The target is a CBS domain-containing protein from Eubacteriales, possibly just one domain of it.

Target sequence: MEVWHLMSPGAVTVGPEESVARAARLMERHGVGALPVCDREGRVKGILTDRDVAVRCVALGESPEETAVGQIMSRHVLTIPPGADARQAAQFMAQGQVRRLPVVEDGVLQGVISLGDVARCQACHLETLRALEEICREGAPGEG

Starting nanobody, numbered sequentially along the chain: EVQLVESGGGLVQAGGSLRLSCVASGITLRNNQLAWYRQPPGNERDWVATIWKSVAIYADSVKGRFTVSRDNAKNTLYLQMNSLEPEDTATYYCWDRNDDIWGQGTLVTVSS

Nobody has measured binding here; every structure and outcome we will see is a computed prediction.

We begin with T50→D and V55→F, both in the binder's CDR2. Once this mutant is adopted, the binder is predicted to bind more tightly, so it becomes the running best. T50 lay against the target's F92, whereas D50 only grazes its P81. V55 touched the target's F92 and Q95, and the larger F55 rests on Q95 alone. Elsewhere, the binder's W95 picks up the target's D106, while its R97 loses a hydrogen bond to the target's V44 backbone and its packing against T79. These contacts don't explain the gain.

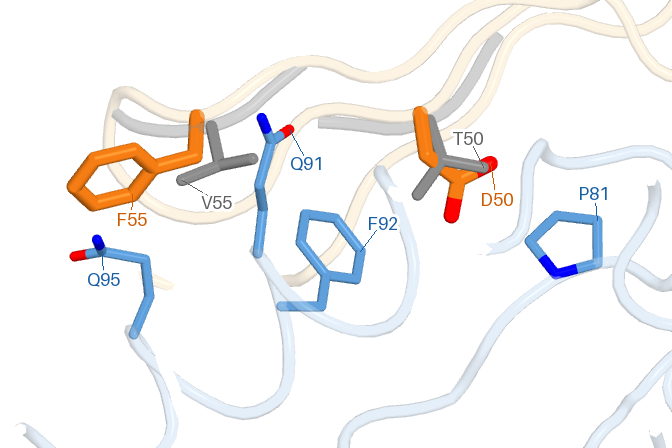
V55→F and T50→D near the target's P81, F92 and Q95, with old side chains gray, new ones orange and target residues blue. The close-ups each come from a single predicted structure, whose polar contacts are dashed; the text counts only contacts that most of the models share.

Next come W52→F and F55→R, also in CDR2. We can label this mutant strongly affinity-lowering in the prediction. The binder's W52 spread its indole across the target's L78, F92, Q95 and G96. Phenylalanine may be too small to cover that patch, and arginine replaces the ring on Q95 with a flexible, charged chain. The mutant has no reliable placement on the target, so these reasons are inferences.

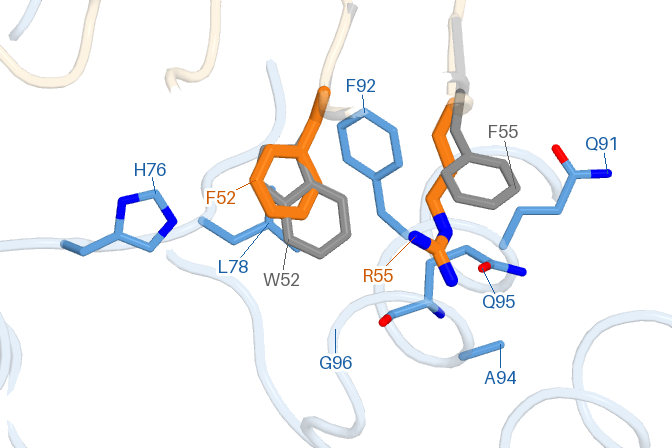
W52→F and F55→R overlaid on the earlier pose, by the target's L78, F92, Q95 and G96.

Now take Q33→F, W52→L, F55→Y and R97→K. The computed verdict is a large loss. The binder's Q33, in CDR1, hydrogen-bonded to the target's T79 backbone, which a phenylalanine side chain cannot do, and leucine offers much less surface than W52. With no dependable pose, we cannot divide the blame among the four.

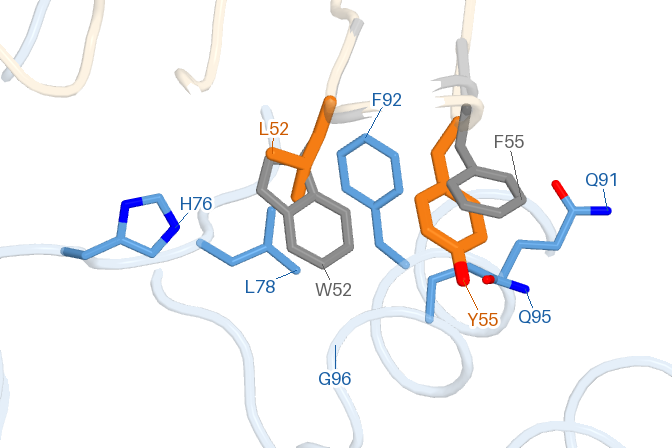
W52→L and F55→Y overlaid on the earlier pose, near the target's L78, F92 and Q95.

After W52→Q and N98→S, the binder is expected to hold the target far more loosely than the running best does. Glutamine puts a polar amide where tryptophan covered a largely nonpolar patch. In CDR3, serine may be too short to reach the target's H76, as N98 did. Again, no convincing complex emerges.

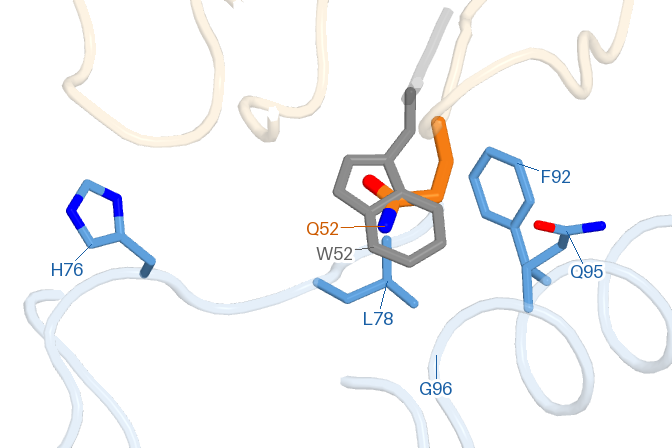
W52→Q beside the target's L78, F92, Q95 and G96.

With I57→R and Y58→F in CDR2, predicted binding is much weaker. The binder's I57 nestled against the target's I80, Q88 and F92, a mostly greasy spot that should suit a charged side chain poorly. Y58 bonded to the target's Q88 through its backbone, which phenylalanine could in principle still do. That makes arginine the likelier culprit, though the pose is too uncertain to tell.

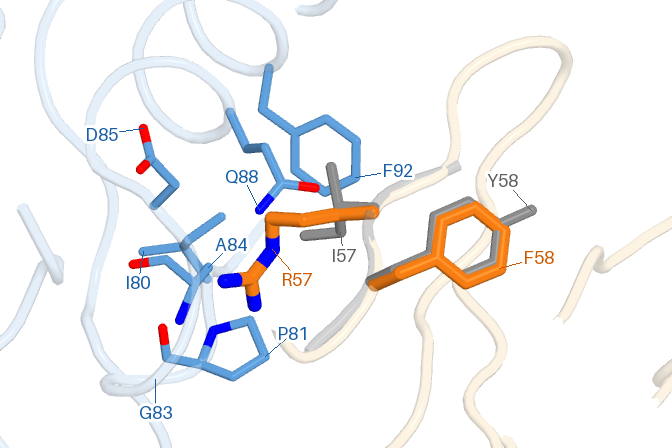
I57→R and Y58→F overlaid on the earlier pose, by the target's I80, Q88 and F92.

The mutant with W52→Y and I57→L comes out as sharply affinity-lowering in the model. Both substitutions look conservative, yet the binder finds no settled position. Tyrosine is smaller than tryptophan and leucine branches differently from isoleucine, so the surface around the target's F92 may demand a particular shape as well as nonpolar contact.

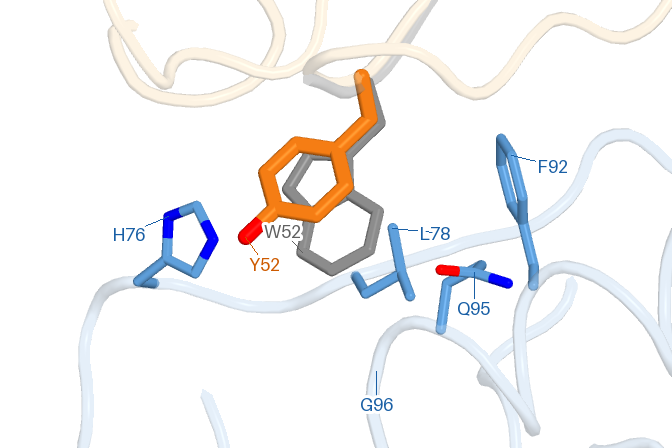
W52→Y overlaid on the earlier pose, next to the target's L78, F92, Q95 and G96.

Consider T28→S, K53→R, R97→Q and N98→D. The computed verdict is a gain, and all four are carried into the new running best. In CDR3, R97 only brushed the target's T79, P81 and V104. Q97 lies against T79 and hydrogen-bonds to both T79 and the V77 backbone, as suits an amide that can donate and accept. D98 keeps the packing on the target's H76 and adds a hydrogen bond to it, and the framework's Y37 bonds to the target's D106 backbone. S28 makes no lasting contact, and R53 just skims the target's Q95. The new hydrogen bonds plausibly explain the gain, but no substitution is isolated.

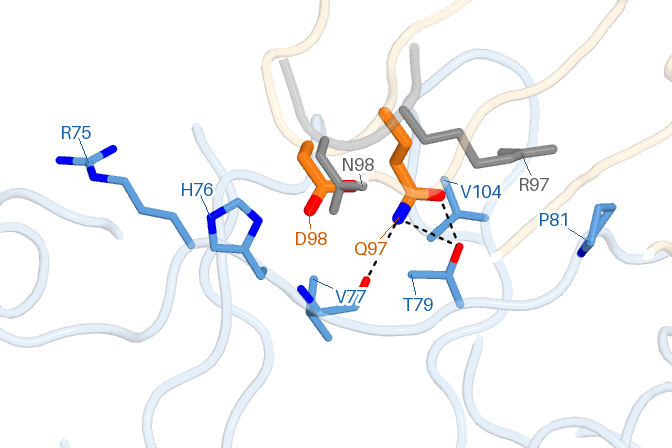
R97→Q and N98→D alongside the target's H76, V77 and T79.

After F55→Y and Q97→G, the binder's modelled grip is far looser than that of the running best. Glycine has no side chain to make Q97's bonds to the target's V77 and T79, and it may loosen CDR3. Tyrosine adds a hydroxyl to the ring on the target's Q95. No trustworthy pose tells us which matters more.

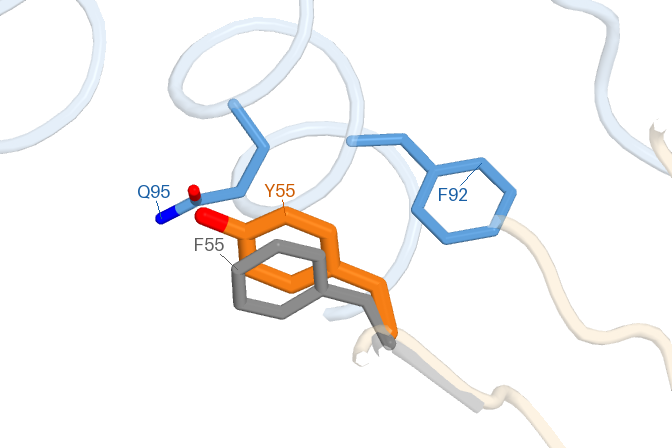
F55→Y overlaid on the earlier pose, near the target's F92 and Q95.

Once N32→H, D50→Y, Q97→I and D98→S are in place, the binder is predicted to bind much more loosely. Isoleucine cannot reproduce Q97's hydrogen bonds, and serine lacks the reach and charge that D98 offered the target's H76. Tyrosine also adds bulk where D50 has come to rest on the target's P81, while N32 only grazed H76. The mutant cannot be placed with confidence.

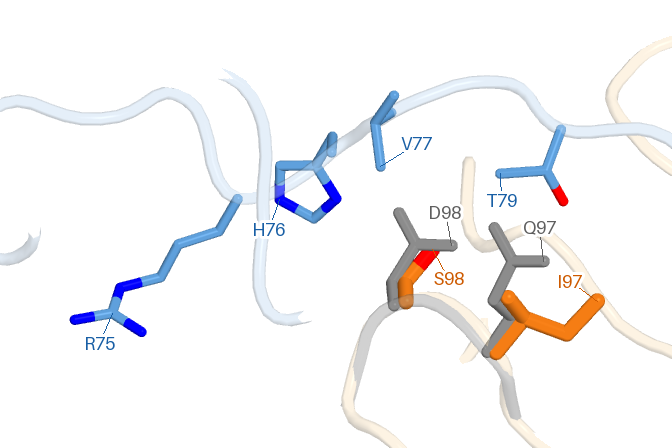
Q97→I and D98→S overlaid on the earlier pose, by the target's H76, V77 and T79.

The mutant carrying F55→R and D100→N is classed as strongly affinity-lowering by the prediction. The binder's D100, in CDR3, formed salt bridges with the target's R43 and K45, and asparagine keeps its shape but removes the charge. That is a plausible cost, but there is no firm pose, and R55 also appeared in an earlier losing mutant.

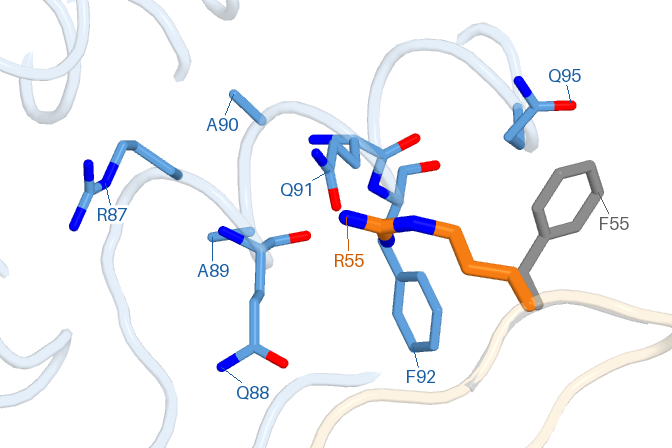
F55→R overlaid on the earlier pose, near the target's Q91, F92 and Q95.

Here we have W52→Y, F55→Y, I57→L and Q97→K. The computed verdict is a heavy loss, with no credible pose. The Y52 and L57 pair has already fared badly, and lysine, which can only donate hydrogen bonds, seems a poor stand-in for glutamine at the target's V77 and T79.

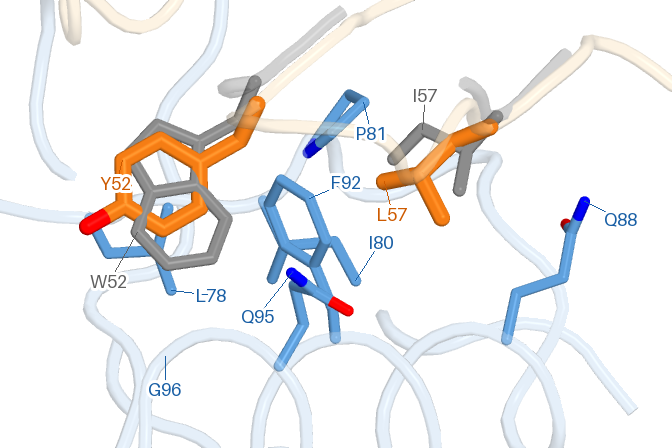
I57→L and W52→Y among the target's L78, I80, Q88, F92 and Q95.

After A56→S and Y58→T in CDR2, the binder is expected to hold on far less tightly than the running best does. This time we have contacts to compare. S56 grazes the target's Q88 just as alanine did, and F55 gains packing on the target's F92, but T58 loses the backbone hydrogen bond to Q88 and makes no lasting contact. Perhaps the tyrosine helps position that stretch of backbone.

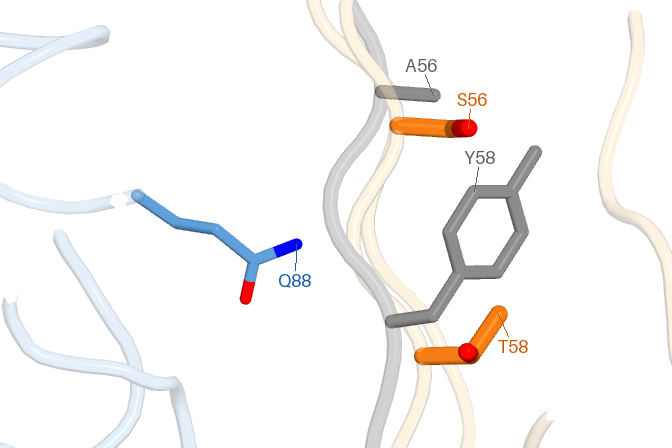
Y58→T and A56→S beside the target's Q88.

With W52→Y, F55→S, I57→L and Y58→F adopted, predicted binding is far weaker. The Y52 and L57 pair returns, and serine removes the ring that lay on the target's Q95. Much of CDR2's contact surface changes at once, which may be why no clear binding mode survives.

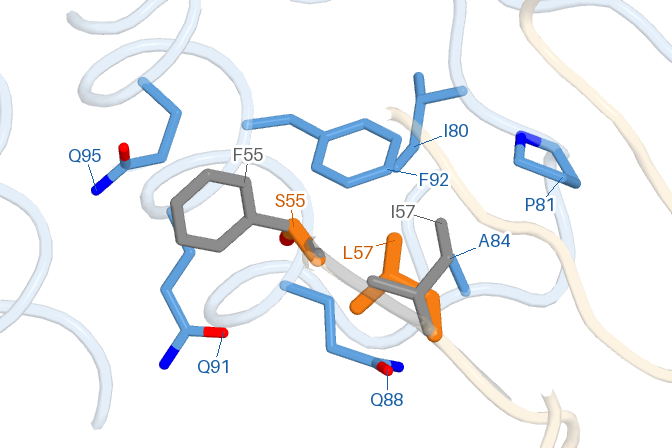
I57→L and F55→S overlaid on the earlier pose, by the target's I80, Q88, F92 and Q95.

The mutant with W52→F, F55→R, I57→K and Q97→K is likewise marked as strongly affinity-lowering in the model. It shrinks the ring at 52 and puts positive charges at three binder positions that met uncharged target residues, including I80, Q95 and T79. Burying those charges would probably be costly, though the placement is too doubtful to check.

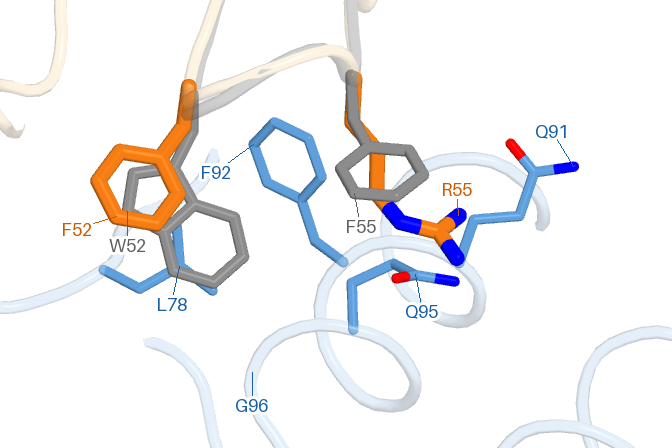
W52→F and F55→R overlaid on the earlier pose, near the target's L78, F92, Q95 and G96.

Now for N32→M, I57→S, Y58→D and D98→Y. The computed verdict is a large loss, without a dependable pose. Serine gives up I57's nonpolar bulk against the target's I80 and F92, aspartate removes the ring at 58, and tyrosine replaces the carboxylate bonded to the target's H76. Any of these could contribute.

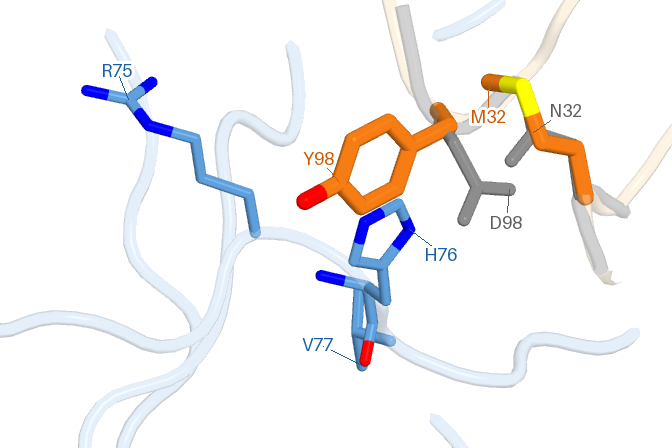
D98→Y and N32→M overlaid on the earlier pose, by the target's R75, H76 and V77.

The best design overall therefore carries T28→S, T50→D, K53→R, V55→F, R97→Q and N98→D. It is predicted to bind far better than the starting nanobody, with moderate confidence in the interface.

Final sequence: EVQLVESGGGLVQAGGSLRLSCVASGISLRNNQLAWYRQPPGNERDWVADIWRSFAIYADSVKGRFTVSRDNAKNTLYLQMNSLEPEDTATYYCWDQDDDIWGQGTLVTVSS

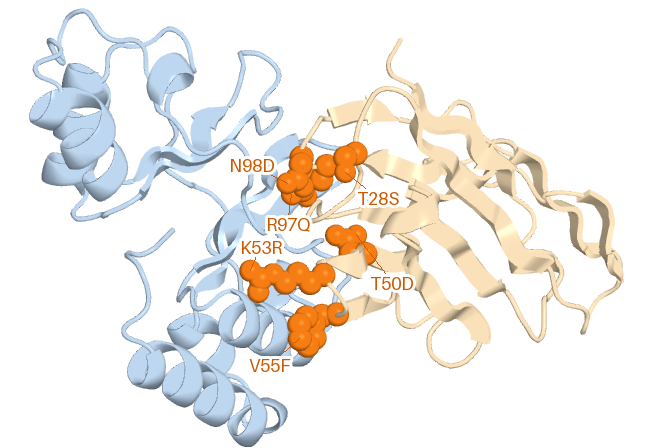
The final complex, with the target pale blue, the binder pale orange and side chains that differ from the start as orange spheres.

So what does this target want? Substitutions always came in groups, so these lessons are inferences. In CDR2, the predictions favor tryptophan at 52 against the target's L78, Q95 and G96, isoleucine at 57 against its I80, Q88 and F92, and tyrosine at 58, with its backbone bonded to Q88. Every mutant that replaced one of these fared far worse. At binder position 55, they favor a nonpolar side chain on the target's Q95, phenylalanine in the best design.

Along the target's H76 to T79, the predictions favor hydrogen-bonding partners: the binder's Q33, Q97 and D98. They also favor keeping an acid at 100 for the target's R43 and K45. The untested contacts stay in place too: the binder's W47 on the target's P81, G83 and A84, its Y37, R45 and W102 around D106, and its W95 on G107. What they disfavor is a smaller side chain at 52, charge at 55 or 57, and stripping out the hydrogen bonds and salt bridges of CDR3.